# Designing a minibinder for a Bilophila wadsworthia S24 family peptidase

Target sequence: MKTQQERWDEIVQRMKEKVDEGGRGSVSRLAELLNTERGTVSKYINGQLKGERVPADKILFFEEKLGLAPVLKRIGVHSPAEPVEGDNLPIIPVFSHAGAGSPSEFFSGTPEVTIPVLPQYFLPDIAAIKVTGDSMEPTISKGAYVGVVPLGEDLIEGGIYLVSRPPFGVLVKRVRLGKEGNIILYSDNPRYEPQELPFEGYEDVIIGKVVWVWQLF

Starting binder: SRRRKIRRNKRAWISEILSFYQSEYEKIIEKNGGEENASESEKRLLKQLEEFIENQKEMLEELEQ

Folding the sequences together gives this model.
Amino acid sequence: MKTQQERWDEIVQRMKEKVDEGGRGSVSRLAELLNTERGTVSKYINGQLKGERVPADKILFFEEKLGLAPVLKRIGVHSPAEPVEGDNLPIIPVFSHAGAGSPSEFFSGTPEVTIPVLPQYFLPDIAAIKVTGDSMEPTISKGAYVGVVPLGEDLIEGGIYLVSRPPFGVLVKRVRLGKEGNIILYSDNPRYEPQELPFEGYEDVIIGKVVWVWQLF
Amino acid sequence: SRRRKIRRNKRAWISEILSFYQSEYEKIIEKNGGEENASESEKRLLKQLEEFIENQKEMLEELEQ
Repeated sequence: MKTQQERWDEIVQRMKEKVDEGGRGSVSRLAELLNTERGTVSKYINGQLKGERVPADKILFFEEKLGLAPVLKRIGVHSPAEPVEGDNLPIIPVFSHAGAGSPSEFFSGTPEVTIPVLPQYFLPDIAAIKVTGDSMEPTISKGAYVGVVPLGEDLIEGGIYLVSRPPFGVLVKRVRLGKEGNIILYSDNPRYEPQELPFEGYEDVIIGKVVWVWQLF
Repeated sequence: SRRRKIRRNKRAWISEILSFYQSEYEKIIEKNGGEENASESEKRLLKQLEEFIENQKEMLEELEQ
């Protein structure tokens, strides 16, 4: 069993590692993560506090924030510190690029296949799309799988999205804000021209957020 | 409004995902003529599908509030 001092020593060591890895501003970011001040973080790193004097609830809080706490299993959610066995991997549906204007139309076709994913890439609302075009090369290759989730309330500058362009089906594009508040859909492949989209009603065209890419090179 | 439409689209998306997991569950049951006849790997998959189905139901309940 680890003593309180031994646990504190591990916390301090992890703080040192984050500062060494983080470079400029790392102490400030660490202080923000730990809900404290930079001066306090410096005191911890410099060994100015004995672990036996640290309140136990603070030790638990720091262990959690620094990734030292045991992973708690909740209602089907996985946050593994260790590898997951292959036959226990969650599965997700894969859909082809059939035409669709809405989420229900997007799923109206039969899923092509299912694929297993590592738990950290599984989200309960996720589906996958097999990419059939080259417009996002070199970032996303033809034949890749992209994991997609429902559209959130905010668009992320430069984020990758699933867009509906009937009758061509669904496409993968980046999004940015244009000069007049319109939305620009653009491709990582420079052979493709950007497209403009009115800000009003974009949720009828931008139907999902790409959250990961799984591909061979 | 935009917020209402996004929420409605999310509900539709999650409903389809729930339907997918329910269909996969039933396929395994029907293929084997019952859960007790499923292989051990299929029984583990059934357990995972039950968890996914419950998660989707909870998400739908939250979105319908």

Two binder helices meet the target. The first lays Trp13 against target Phe106, Phe107 and Val148, and basic residues near target Glu153 and Glu203. The second reaches target Asp87 through Ile91, plus Phe122, Pro124 and Asp125.

All structures and binding effects here come from computation, not experiment. Each candidate is compared with the parent sequence, the best design so far. Residues are the binder's unless marked as the target's.

## Lys5→Arg/Glu16→Met

Is Lys5→Arg/Glu16→Met predicted to impair binding?

Result: No, predicted binding improves greatly, making this the parent sequence. Glu16 touched only target Phe107, whereas Met16 packs against target Phe95, Phe106 and Phe107, plausibly suiting these aromatic rings better than a charge does. Arg5 keeps the salt bridge to target Glu203 but loses that to Asp204. Neither change is tested alone.

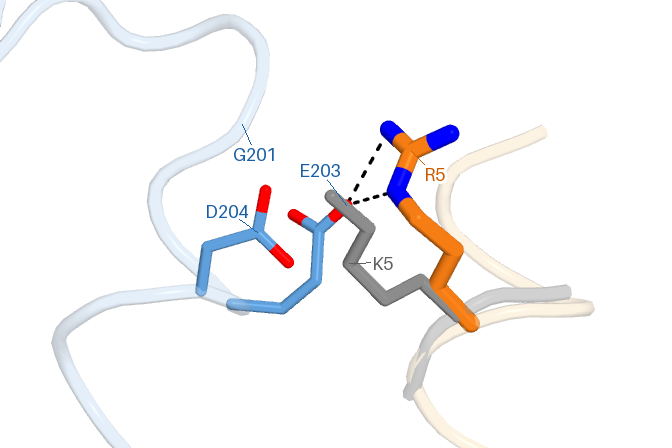
Lys5→Arg near target Glu203 and Asp204, with the old side chain overlaid in gray, the new in orange and target residues in blue. Throughout, dashed lines are the polar contacts of just the one model drawn; the text goes by what most predictions agree on, which may be fewer bonds.

## Leu45→Arg/Phe52→Asn

Before I order Leu45→Arg/Phe52→Asn, should it hurt binding?

Result: No, it is predicted to help, and both changes carry forward. Leu45 grazed target Asn88; Arg45 hydrogen-bonds to the target's Leu89 backbone and lies against Ile91. That may outweigh the lost packing of Phe52 on target Pro90 and Phe122, which Asn52 does little to replace.

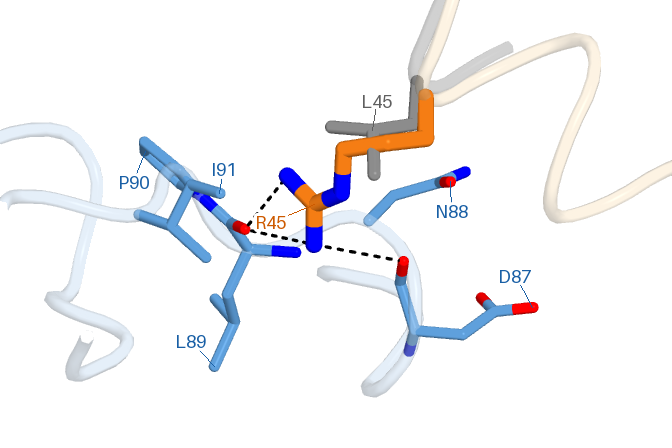
Leu45→Arg beside target Asn88, Leu89 and Ile91.

## Asn52→Leu/Leu63→Ala

Should I expect Asn52→Leu/Leu63→Ala to boost binding?

Result: No, expect a decline, so the parent sequence stays. Leu52 packs more closely on target Phe122, while Gln56 trades its hydrogen bond to the target's Pro124 backbone for one to Asp125. Position 63 makes no lasting target contact either way, and the cause is unclear.

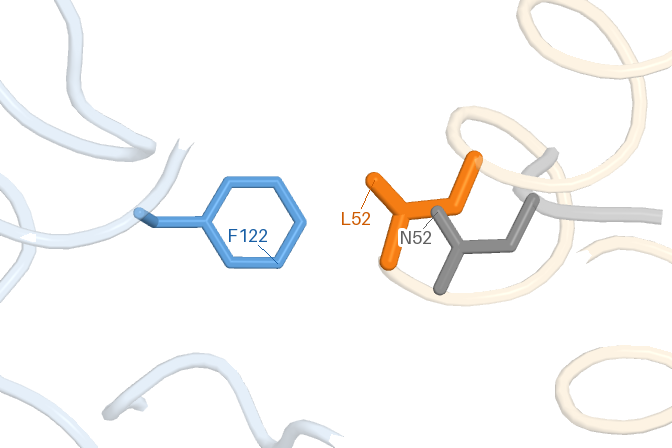
Asn52→Leu beside target Phe122.

## Asn55→Ile

Should the Asn55→Ile variant bind worse than the parent sequence?

Result: No, it should bind about the same, and is not kept. Ile55 reaches target Pro124 where Asn55 had no stable contact, but the added packing brings no evident benefit.

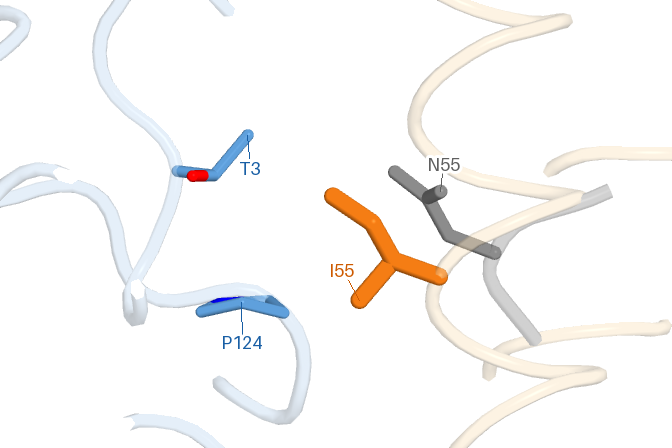
Asn55→Ile near target Thr3 and Pro124.

## Gln56→Leu

What is the expected effect of Gln56→Leu?

Result: It is expected to enhance binding and joins the parent sequence. A hydrogen bond to the target's Pro124 backbone gives way to packing against Pro124 and Asp125. Ile17 also reaches target Phe95, and Asn52 settles on target Phe122, so a better overall fit may contribute.

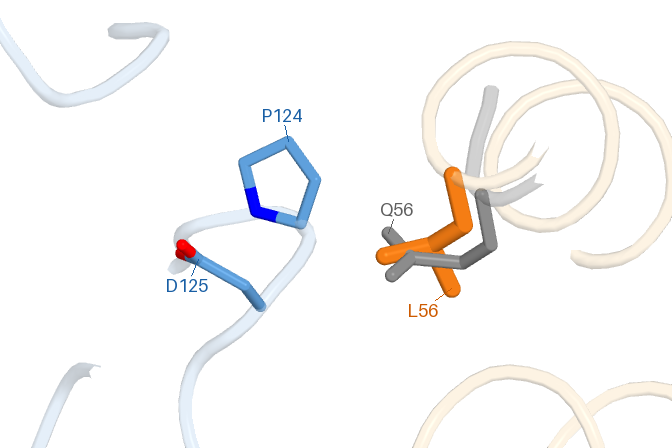
Gln56→Leu beside target Pro124 and Asp125.

## Asn52→Ile/Lys57→Glu

Does Asn52→Ile/Lys57→Glu impair modelled binding?

Result: No, modelled binding is left intact, and the parent sequence stands. Ile52 rests on target Phe122 as Asn52 did, and the charge reversal at 57 lies away from the interface.

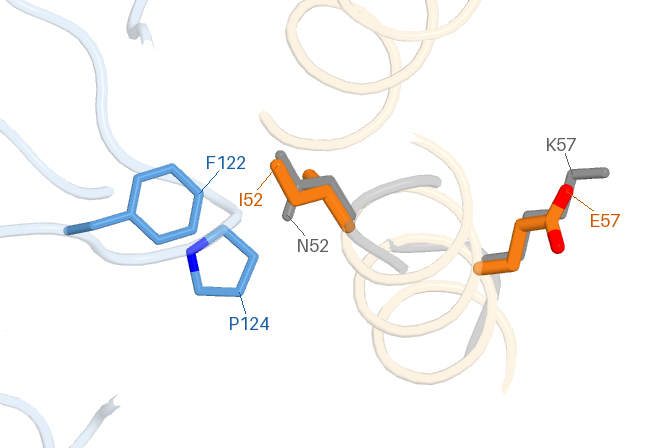
Asn52→Ile/Lys57→Glu, with target Phe122 and Pro124.

## Asn55→Ile/Leu56→Asn

Would ordering Asn55→Ile/Leu56→Asn risk weaker binding?

Result: No, it is predicted to be essentially neutral, and is not adopted. Both side chains at 55 touch target Pro124. Asn56 replaces leucine's packing with a hydrogen bond to that proline's backbone, perhaps an even trade.

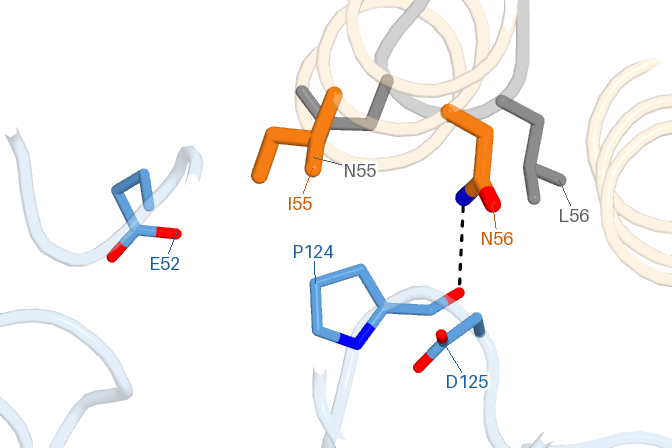
Asn55→Ile/Leu56→Asn near target Pro124 and Asp125.

## Ala12→Met/Glu64→Ser

Should I expect a boost from Ala12→Met/Glu64→Ser?

Result: No, expect similar binding; the parent sequence remains. Met12 adds target Ser104 to alanine's contact with target Phe107, apparently to little effect. Position 64 stays clear of the target.

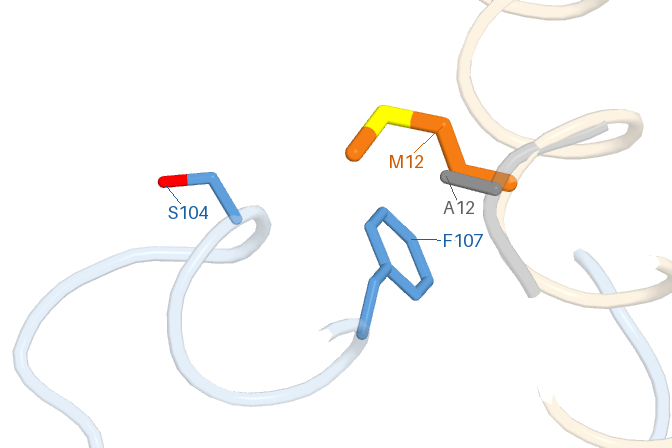
Ala12→Met beside target Ser104 and Phe107.

## Lys10→Arg/Asn52→Ile

In choosing what to keep, should we expect Lys10→Arg/Asn52→Ile to bind worse?

Result: No, it should roughly match the parent sequence, which we retain. Position 10 leaves target Pro150 for contact with target Pro55, a salt bridge to target Asp57 and a hydrogen bond to the target's Leu151 backbone. Ile52 stays on target Phe122. Extra polar contacts need not pay, possibly because they displace water.

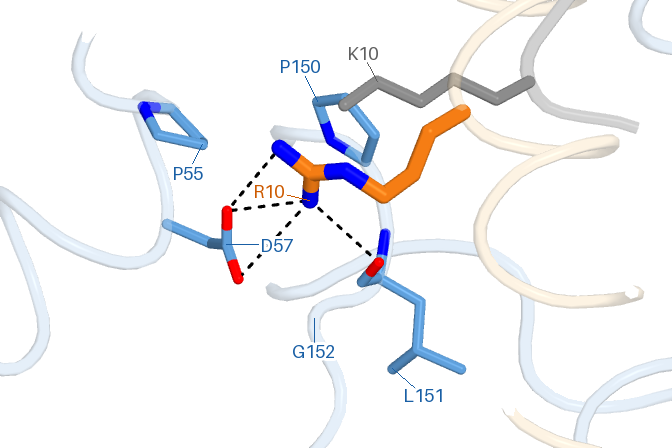
Lys10→Arg among target Pro55, Asp57, Pro150 and Leu151.

## Ala12→Met/Leu56→Asn

Briefly, what is Ala12→Met/Leu56→Asn expected to do?

Result: It is expected to have little effect and is set aside. Met12 again touches target Ser104 and Phe107, and Asn56 again swaps packing for a bond to the target's Pro124 backbone.

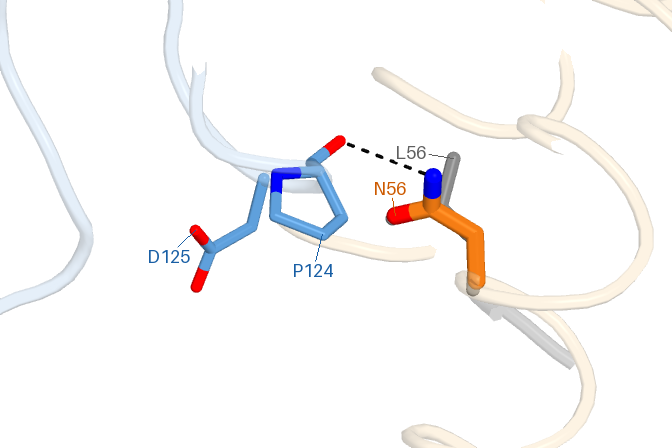
Leu56→Asn beside target Pro124 and Asp125.

## Lys10→Arg

Does Lys10→Arg alone impair predicted binding?

Result: No, predicted binding holds steady, and Lys10 stays. Where lysine packed on target Pro150, arginine only brushes target Pro150, Leu151 and Gly152. The earlier salt bridge does not recur, suggesting it is unreliable.

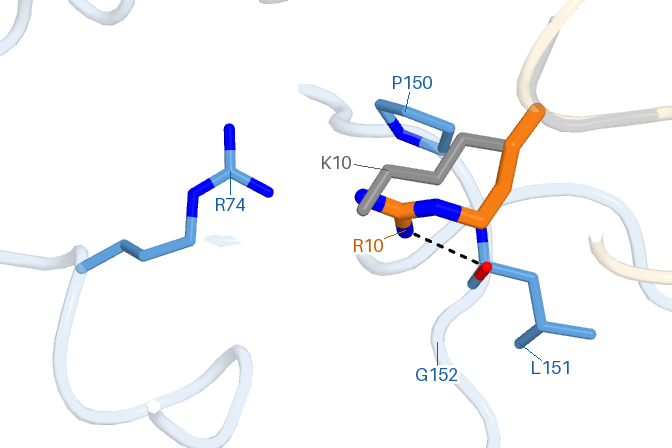
Lys10→Arg near target Pro150, Leu151 and Gly152, with the old binder overlaid.

## Tyr21→Phe/Arg45→Leu

Before Tyr21→Phe/Arg45→Leu goes on the order sheet, would it hurt binding?

Result: Yes, predicted binding suffers, and the candidate is dropped. Lacking a hydroxyl, Phe21 loses the hydrogen bond to the target's Ile91 backbone, and also leaves target Phe122. Leu45 still touches target Ile91 but cannot bond to the Leu89 backbone. Either loss, or both, could explain the decline.

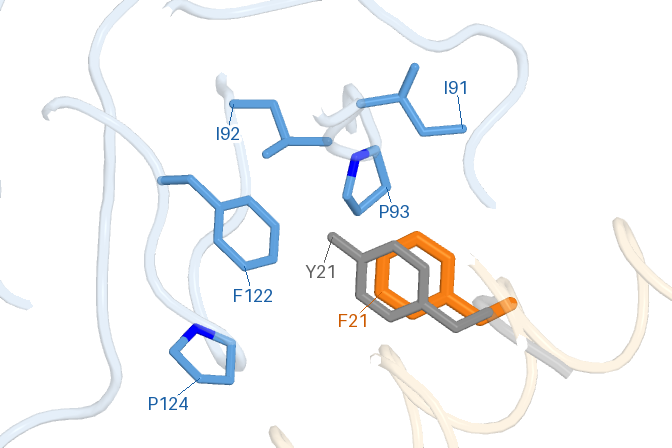
Tyr21→Phe near target Ile91, Phe122 and Pro124.

## Ala12→Leu/Glu24→Gln

Is Ala12→Leu/Glu24→Gln likely to boost binding?

Result: No, expect no real difference, so neither change is kept. Leu12 meets target Phe107 just as alanine does, and position 24 skims target Ile91 with or without its charge.

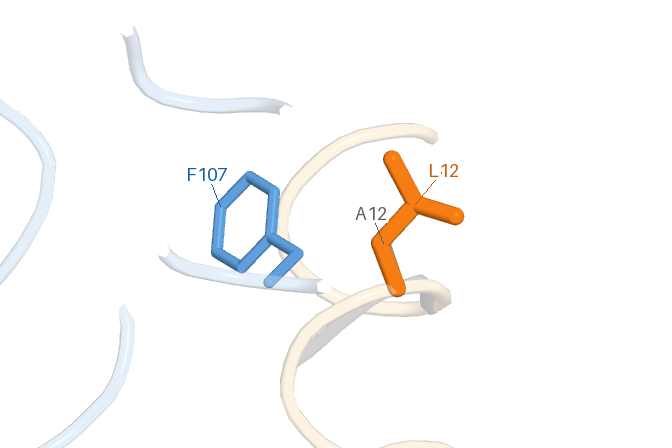
Ala12→Leu beside target Phe107.

## Glu24→Asn/Arg45→Lys

Should the Glu24→Asn/Arg45→Lys variant bind worse than the parent sequence?

Result: Yes, it should bind far worse, and is discarded. It cannot be placed reliably on the target, so its contacts are unknown. Glu24 only grazed target Ile91, while Arg45 bonded to the target's Leu89 backbone. Lysine may not reproduce that grip, but Asn24 could also be responsible.

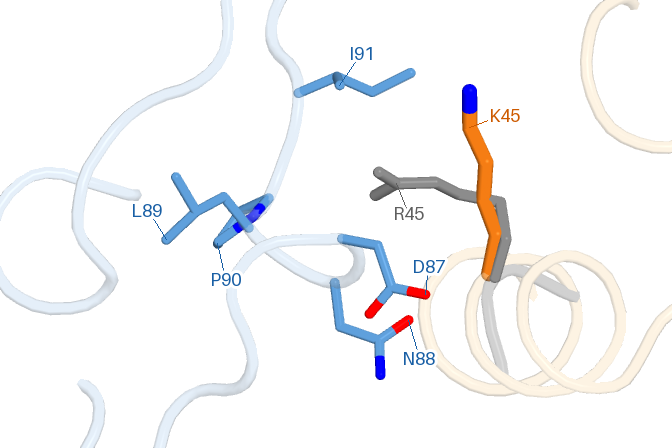
Arg45→Lys near target Leu89 and Ile91, with the variant laid onto the parent sequence's pose.

## Arg2→Lys/Arg44→Lys

For my report, what effect is expected of Arg2→Lys/Arg44→Lys?

Result: Essentially none is expected, and the arginines stay. Lys2 keeps target Tyr202 and Glu203 but loses Phe199. Lys44 merely rests on target Asn88, giving up a hydrogen bond there and a salt bridge to target Asp87, so those links appear dispensable.

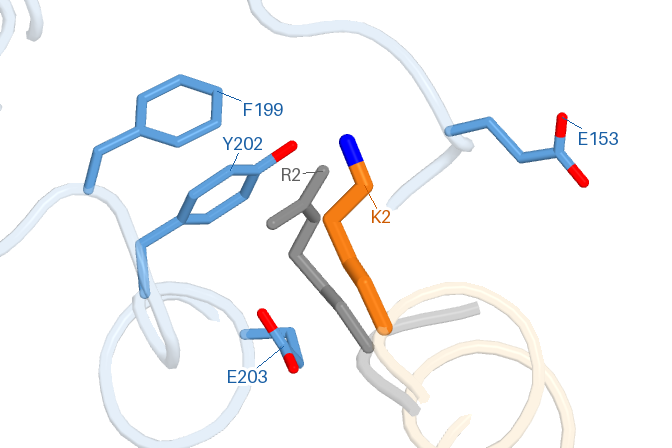
Arg2→Lys near target Phe199, Tyr202 and Glu203, with the old binder overlaid.

## Ile6→Val/Ile14→His

Is Ile6→Val/Ile14→His computed to impair binding?

Result: No, computed binding is about the same, and the parent sequence stands. The smaller Val6 still touches target Glu203. His14 hydrogen-bonds to target Asp125, which Ile14 hardly reached, but Leu56 loses target Pro124, possibly offsetting this.

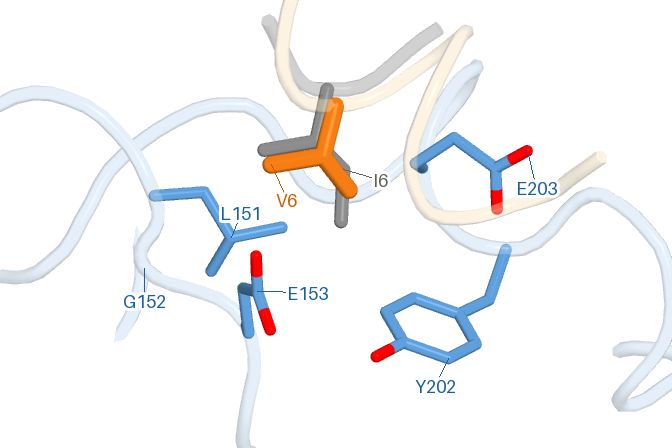
Ile6→Val near target Glu153, Tyr202 and Glu203.

## Arg5→Lys/Leu56→Asn

If I order Arg5→Lys/Leu56→Asn, should binding suffer?

Result: No, the prediction is essentially neutral, and neither change is adopted. Lys5 forms salt bridges with target Asp204 as well as Glu203, and Asn56 again bonds to the target's Pro124 backbone. Tolerance of lysine hints that Met16 drove the first candidate's gain.

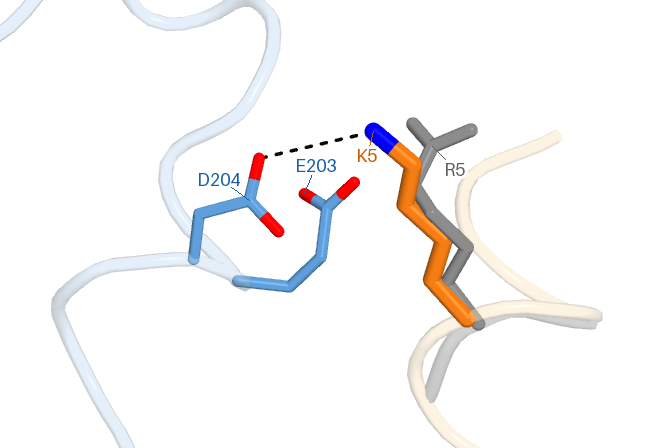
Arg5→Lys beside target Glu203 and Asp204.

## What this target wants

The best design carries Lys5→Arg/Glu16→Met/Leu45→Arg/Phe52→Asn/Gln56→Leu. It is predicted to bind far better than the starting binder, with a confidently modelled interface.

Final binder: SRRRRIRRNKRAWISMILSFYQSEYEKIIEKNGGEENASESEKRRLKQLEENIENLKEMLEELEQ

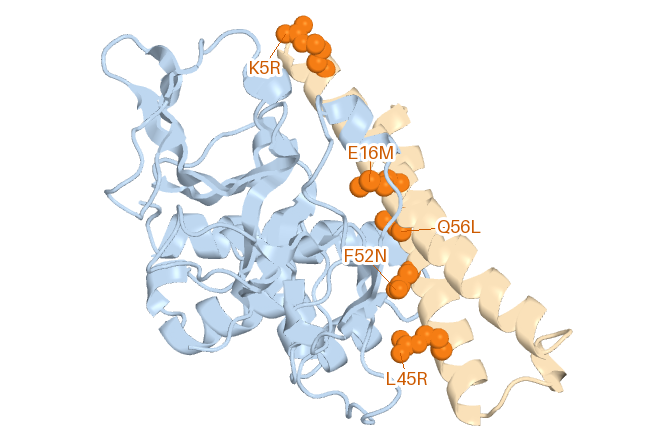
The final complex, target pale blue and binder pale orange, with side chains that differ from the start as orange spheres.

The predictions favor a hydrophobic face on the first helix: Trp13, Met16 and Ile17 against the patch around target Phe95, Phe106 and Phe107, and Phe20 against target Ile92 and Pro93. Of these, only position 16 is varied. They also favor Tyr21 and Arg45, which hydrogen-bond to the target's backbone at Ile91 and Leu89.

Position 5 takes either arginine or lysine opposite target Glu203. Leucine beats glutamine at 56, although asparagine does about as well as leucine in paired changes. Asparagine or isoleucine serves at 52, and extra bulk at 12 or hydrophobicity at 55 brings no predicted gain.

The predictions argue against Tyr21→Phe/Arg45→Leu, Asn52→Leu/Leu63→Ala and especially Glu24→Asn/Arg45→Lys, though no single change within these pairs can be assigned the blame.